User: I have a target, the Lcl C-terminal domain-containing protein from Variovorax, possibly just one domain of it, and an 83-residue minibinder.

Target sequence: MTDPTTGLRWLRCAVGQTWKDERCVGNAEALGLMDAQARVQALNAQGHEGIDQWRLPTITELAALRRCDHGLVEESFTLALGAEQAPVTLPRWCAGETRIPTIDTARFPDTPAVKFWSGSGSEAEQHFYAVNFGNAWIGLNEDAESTYAVRPVADQAR

Starting design: QSIVEQYEASIAKIDDPYDRADAEDILEQIKRAMRKRAEARVRARAGSEQGRKDVALYERKLKRLVDTFNEDFLNYPEKKAAQ

Backbone model:
Amino acid sequence: MTDPTTGLRWLRCAVGQTWKDERCVGNAEALGLMDAQARVQALNAQGHEGIDQWRLPTITELAALRRCDHGLVEESFTLALGAEQAPVTLPRWCAGETRIPTIDTARFPDTPAVKFWSGSGSEAEQHFYAVNFGNAWIGLNEDAESTYAVRPVADQAR
Amino acid sequence: QSIVEQYEASIAKIDDPYDRADAEDILEQIKRAMRKRAEARVRARAGSEQGRKDVALYERKLKRLVDTFNEDFLNYPEKKAAQ
């Protein structure tokens, strides 16, 4: 599940689903942010798919998975990433009506139309970012106790 | 809980189920932050320095959550029409 454009390796199923017969079967888990991080580290400890460097995606990486029938709006929001990182500017949501989920389902089949955690946010202010794949909306103020789905990513194939 | 009742009424007018779920998540985060602020205020009145810091944190979180709800969901029909 390597994206040749970015070189990123994506888990094709959400955490909690199982890859079987070219489908993601079962229900995606809804996890608080700390539990999401722990689950990703469990994948690393297991060497899942031969990879030990799984992580939560950045908000930029996760938002780039969005697919909208009429593209994304031209309006963008600026998201702070903490004192030591430059902020990022990302389109807010889909332009017009679109098929749901708002992701390429040929690459990511059976993706639930719910929020997914990014690893981005402000720990000092305790707010974090997520993407809703039901409408491509970027959640800017998610607290760590909210329970969302998880799609791990790795920087390179093992 | 006057702001909570106002936002519940606004959410009831959101037709798109995915947009409504986002607004409902913000409201739940507001309720949680309000509860944590109240608990932190008790500790701050009892002299806890961490309690005072927590009050300030939750006040900042509440401002962000309210600003986001107002920006994205308070004028929902007009926001959708502009897109």
């Amino acid at each position: 599940m390597t994206d040749p454009t970015t070189g990123l390796r994506w888990l094709r199923c959400a955490v909690g689903q199982t890859w079987k017969d070219e489908r993601c079967v079962g229900n995606a888990e809804a996890l608080g942010l700390m539990d999401a991080q722990a689950r990703v580290q469990a994948l690393n400890a297991q060497g899942h798919e031969g990879i030990d460097q799984w992580r939560l995606p950045t908000i930029t990486e996760l938002a780039a998975l969005r697919r909208c029938d009429h593209g994304l709006v031209e309006e963008s929001f600026t998201l702070a990433l903490g004192a030591e990182q430059a902020p990022v500017t990302l389109p807010r949501w889909c332009a017009g009506e679109t098929r749901i989920p708002t992701i390429d389902t040929a690459r990511f089949p059976d993706t639930p139309a719910v929020k997914f955690w990014s690893g981005s946010g402000s720990e000092a202010e305790q707010h974090f970012y997520a993407v809703n794949f039901g409408n491509a909306w970027i959640g800017l103020n998610e607290d760590a106790e909210s329970t969302y789905a998880v799609r791990p990513v790795a920087d390179q194939a093992r | 809980q006057s702001i909570v009742e106002q936002y519940e009424a606004s959410i009831a007018k959101i037709d798109d189920p995915y947009d409504r779920a986002d607004a409902e998540d913000i409201l739940e985060q507001i309720k949680r932050a309000m509860r944590k602020r109240a608990e932190a205020r008790v500790r701050a009145r009892a002299g806890s320095e961490q309690g005072r810091k927590d009050v300030a944190l939750y006040e900042r979180k509440l401002k962000r959550l309210v600003d986001t709800f107002n920006e994205d969901f308070l004028n929902y029909p007009e926001k959708k029409a502009a897109q």

How does the design sit?

Expert: All structures and binding outcomes here are computed predictions, not measurements. The binder rests mainly on its second and third helices. From helix 2, Tyr18 lies against the target's Ile100 and Ala113, while Asp22 and Asp25 pair with its Lys115. Helix 3 runs past the target's Glu125, Gln126 and Asn141. Both helices touch the target's Trp137, and the binder's C-terminal end reaches Trp93.

User: What happens in the first round, with the binder's Asp22 to Glu?

Expert: It is predicted to diminish binding. Asp22, in helix 2, forms a salt bridge with the target's Lys115, hydrogen bonds to Asn132 and Asn135, and leans on Trp137. Glu keeps most of this, but loses Asn135 and brings its charge near the target's Glu142. The extra methylene probably overshoots a site suited to the shorter acid. The starting sequence remains the working design.

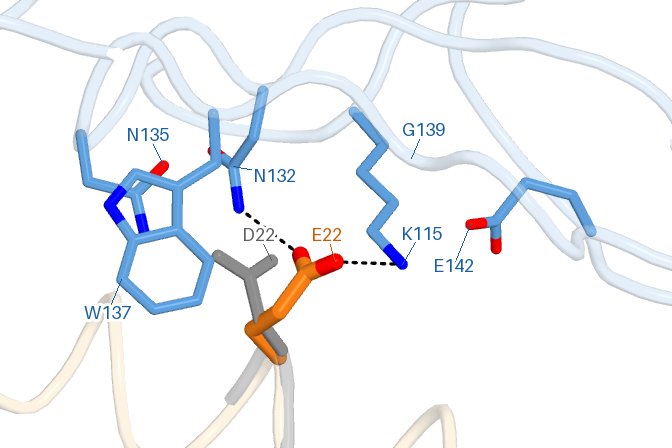
Asp22 to Glu, with the old side chain in gray, the new one in orange, and target residues including Lys115, Asn135 and Glu142 in blue. These views use one predicted model apiece and draw its polar contacts as dashes; the description keeps to bonds found in a majority of the models.

User: What about Tyr18 to Lys?

Expert: The design is predicted to bind much more weakly, so Tyr stays. Its ring extends from helix 2 across the target's Ile100, Ala113, Gly134 and Asn135, whereas Lys reaches only Ile100 and Gly134. A thin, charged chain is likely a poor substitute for a broad ring on this partly nonpolar patch.

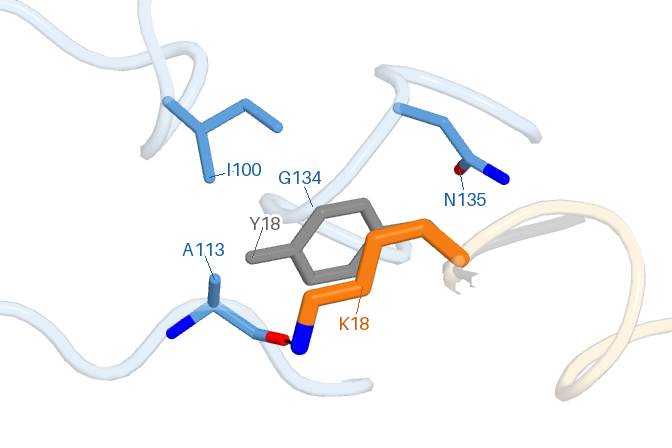
Tyr18 to Lys, with the target's Ile100, Ala113, Gly134 and Asn135.

User: And Lys61 to Leu, in helix 3?

Expert: The predicted effect is strongly negative, and the mutation is dropped. Lys61 donates a hydrogen bond to the backbone of the target's Gln126. Leu cannot, and settles against Asn141 instead. This suggests that the position needs a polar tip able to reach that backbone.

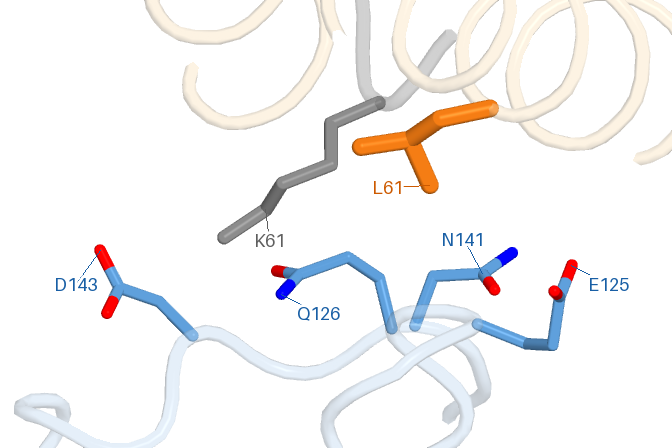
Lys61 to Leu, near the target's Glu125, Gln126, Asn141 and Asp143.

User: How does Arg32 to Met fare?

Expert: It is predicted to be neutral, so Arg remains. From helix 2, Arg32 forms salt bridges with the target's Asp143 and Glu145, while Met makes no lasting contact. Elsewhere, the binder's Asp19 and Lys80 gain contact with the target's Trp93, and Asp22 loses its bridge to Lys115. The changes may offset each other, or the lost bridges may be worth little, as is common for charge pairs exposed to water.

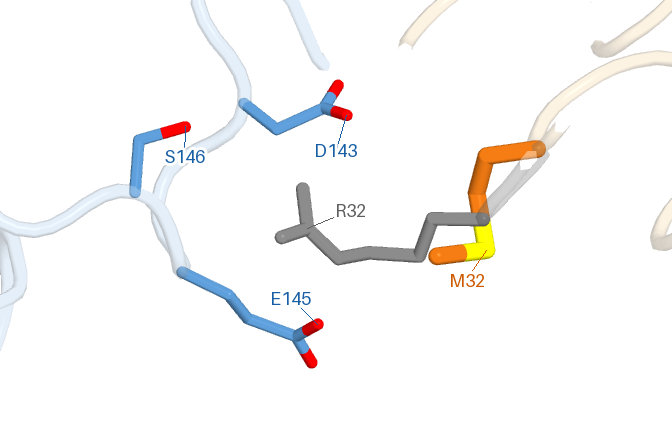
Arg32 to Met, beside the target's Asp143, Glu145 and Ser146.

User: What does Ile26 to Thr do?

Expert: Predicted binding is essentially unchanged, and Ile stays. Ile26, also in helix 2, rests on the target's Trp137, and the smaller, more polar Thr loses that contact. The binder's Asp19 moves against the same ring, which may compensate.

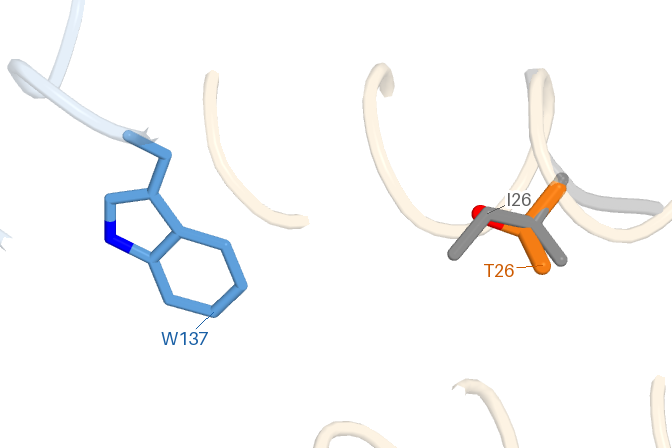
Ile26 to Thr, next to the target's Trp137.

User: What about Thr68 to Glu?

Expert: This is predicted to boost binding, and it enters the working design. Thr68, in helix 3, hydrogen bonds to the target's Asn141. Glu keeps that bond, adds one to the backbone of Leu140, and lies against Trp137 and Leu140. A carboxylate is a good hydrogen bond acceptor, and the added contacts apparently outweigh its closeness to the target's negative Glu142.

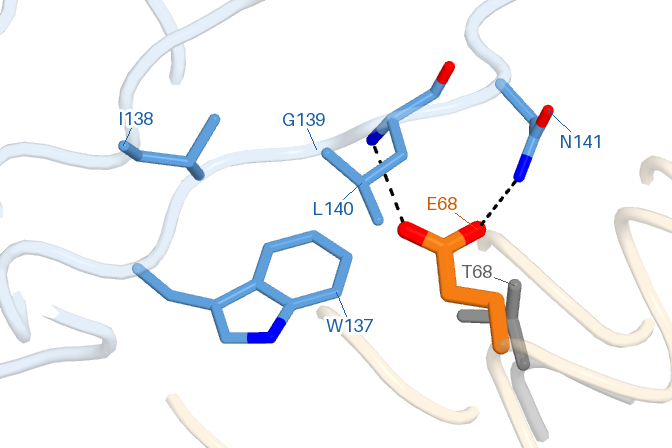
Thr68 to Glu, along the target's stretch from Trp137 to Asn141.

User: Building on that design, how does Arg64 to His do?

Expert: It comes out behind in the prediction, so Arg is retained. In the working design, Arg64 reaches from helix 3 to both the side chain and backbone of the target's Glu125, lies against His127, and hydrogen bonds to Asn141. His only grazes Asn141. Being shorter and mostly uncharged, it probably cannot span these partners.

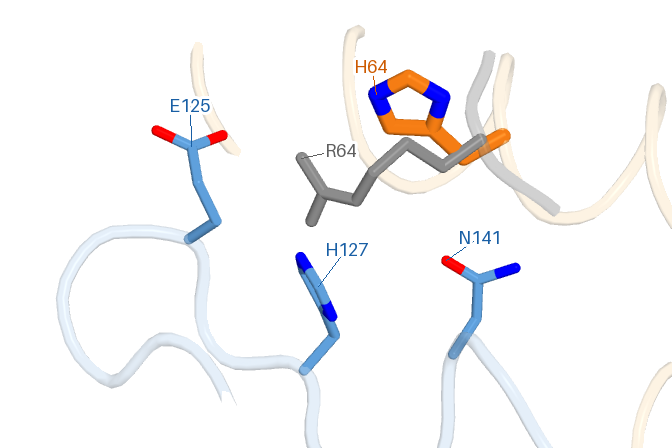
Arg64 to His, with the target's Glu125, His127 and Asn141.

User: And Leu57 to Glu?

Expert: That mutation is predicted to be deleterious and is set aside. Leu57, in helix 3, nestles against the target's Glu125 and Gln126, while Glu merely brushes Gln126. Lost packing is the likely cost, and an acid may also be unwelcome on a loop that already carries one.

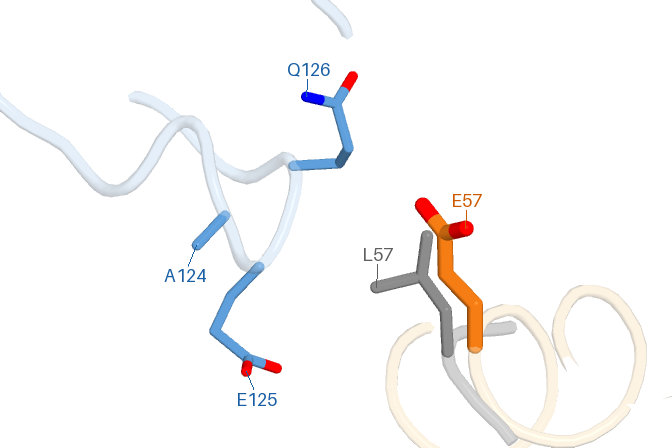
Leu57 to Glu, beside the target's Ala124, Glu125 and Gln126.

User: What happens with Phe73 to Trp?

Expert: The design is predicted to bind more weakly, so Phe stays. In the working design, this helix 3 residue touches both Trp93 and Trp137 of the target. The larger ring keeps only Trp137, and the binder's neighbouring Asp72 loses its hydrogen bond to that residue. The extra bulk seems to disturb the local fit.

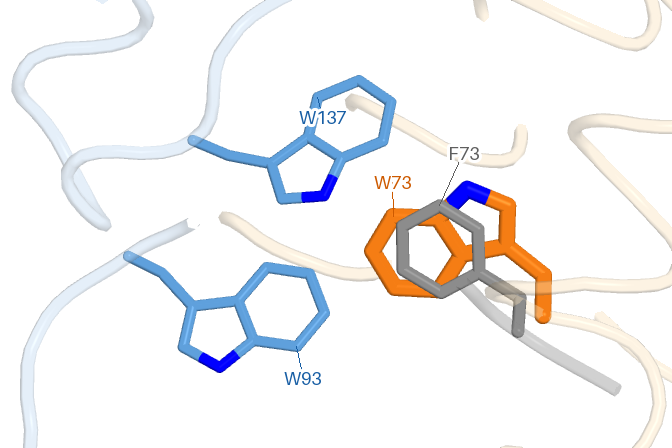
Phe73 to Trp, with the target's Trp93 and Trp137.

User: Back at position 61, what about Lys61 to Gln?

Expert: The predicted effect is positive, and Gln61 joins Glu68 in the working design. Going into this round, Lys61 lies against the target's Gln126, bonds to its backbone, and pairs with Asp143. Gln keeps just the backbone hydrogen bond. Together with the Leu result, this suggests that hydrogen bonding matters here more than charge. Why Gln surpasses Lys is less clear. The binder's Gln29 gains bonds to the target's Ser146 and Tyr148, but those also appear with Arg64 to His.

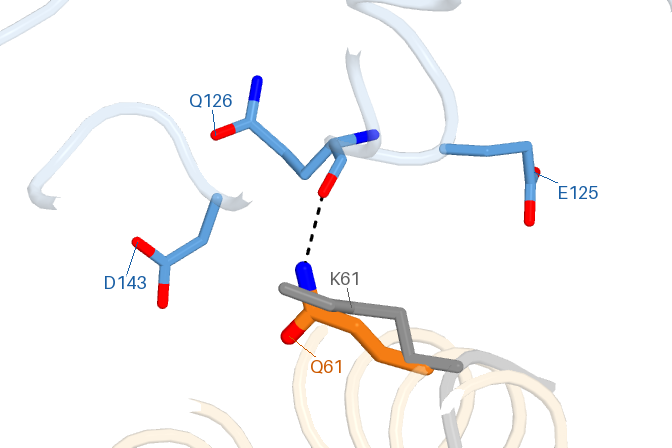
Lys61 to Gln, near the target's Glu125, Gln126 and Asp143.

User: How about Arg20 to Lys?

Expert: The two come out level in the prediction, and Arg is kept. Neither holds a contact with the target from this spot in helix 2, and the charge is preserved.

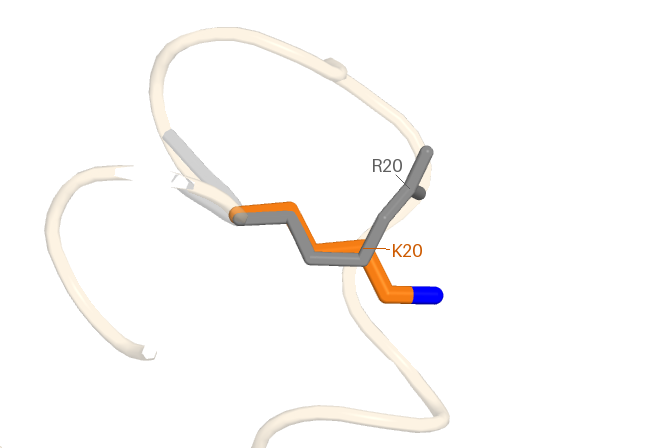
Arg20 to Lys, with no target residue close enough to show.

User: And Tyr76 to Trp?

Expert: It is predicted to be neutral, leaving Tyr in place. Neither ring engages the target from this helix 4 position, so the added surface presumably goes unused.

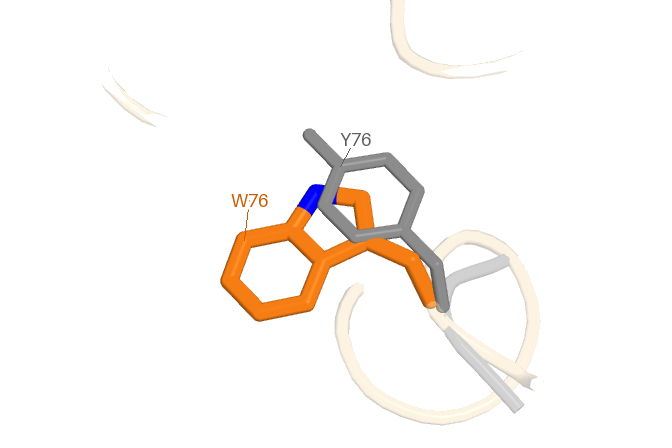
Tyr76 to Trp, with no target residue near enough to draw.

User: What does Val42 to Glu do?

Expert: The predicted effect is negligible, and Val stays. This part of helix 2 lies off the interface, and the new charge finds no partner on the target.

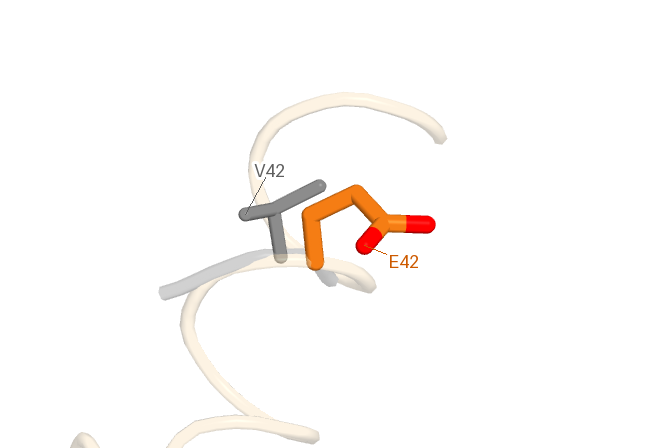
Val42 to Glu, with no target residue in close range.

User: What about Glu68 to Asp?

Expert: Binding is predicted to stay about the same, so Glu is kept. Asp retains the hydrogen bond to the target's Asn141 but gives up Trp137 and the Leu140 backbone. It gains a salt bridge with the target's Arg92, while the binder's Glu71 loses its own. The two acids seem to achieve a similar result through different partners.

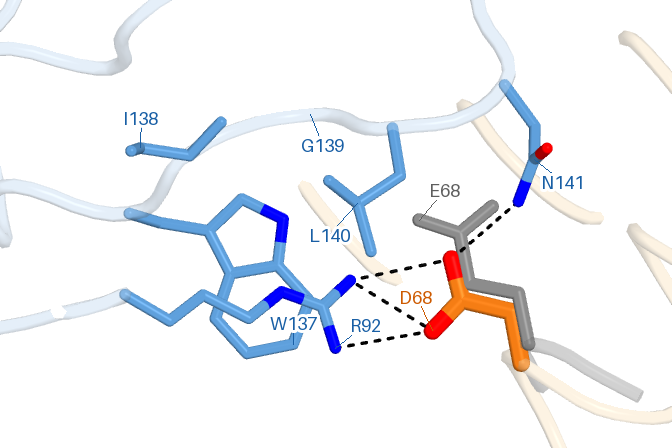
Glu68 to Asp, with the target's Arg92, Trp137, Leu140 and Asn141.

User: And Lys79 to Arg?

Expert: It is predicted to be beneficial and is carried forward. Lys79, in helix 4, lies on the target's Trp93, with its charge close to the positive Arg92. Arg keeps the Trp93 contact without that close approach. The binder's Asp72 also gains contact with Trp93, and its Gln83 forms hydrogen bonds to the backbone of the target's Cys94 and Gly96. Arginine's flat guanidinium group suits aromatic rings and may help seat the binder's tail.

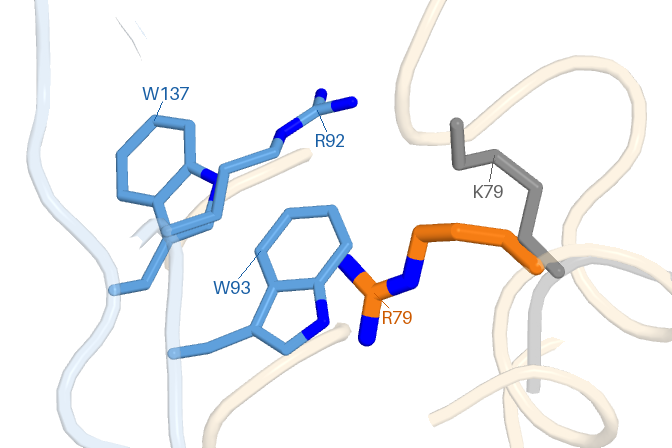
Lys79 to Arg, with the target's Arg92, Trp93 and Trp137.

User: Which design is best overall?

Expert: The one combining Thr68 to Glu, Lys61 to Gln and Lys79 to Arg. It is predicted to bind much more tightly than the starting design, and its interface is modelled with confidence.

Final design: QSIVEQYEASIAKIDDPYDRADAEDILEQIKRAMRKRAEARVRARAGSEQGRKDVALYERQLKRLVDEFNEDFLNYPERKAAQ

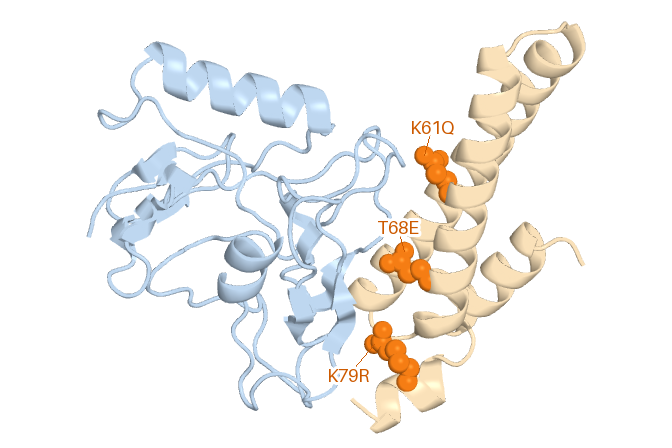
The whole final complex, with the target in pale blue, the binder in pale orange, and the side chains that differ from the start as orange spheres.

User: So what does this target want from a binder?

Expert: On helix 2, the predictions favor a broad ring at position 18, covering the target's Ile100 and Ala113, and a short acid at 22, by Lys115 and Asn135. Along the target's loop from Glu125 to His127, they favor nonpolar Leu at 57, a hydrogen bond donor at 61, best of all Gln among those tried, and a long, positive Arg at 64. Near the two tryptophans, they favor either acid at 68, bonded to Asn141, Phe at 73, and Arg at 79 against Trp93.

Binder positions 26 and 32 tolerate losing their contacts, and the mutations at 20, 42 and 76, off the interface, make little predicted difference. The changes to avoid are Lys at 18 and Leu at 61 above all, followed by a longer acid at 22, an acid at 57, His at 64 and a bulkier ring at 73.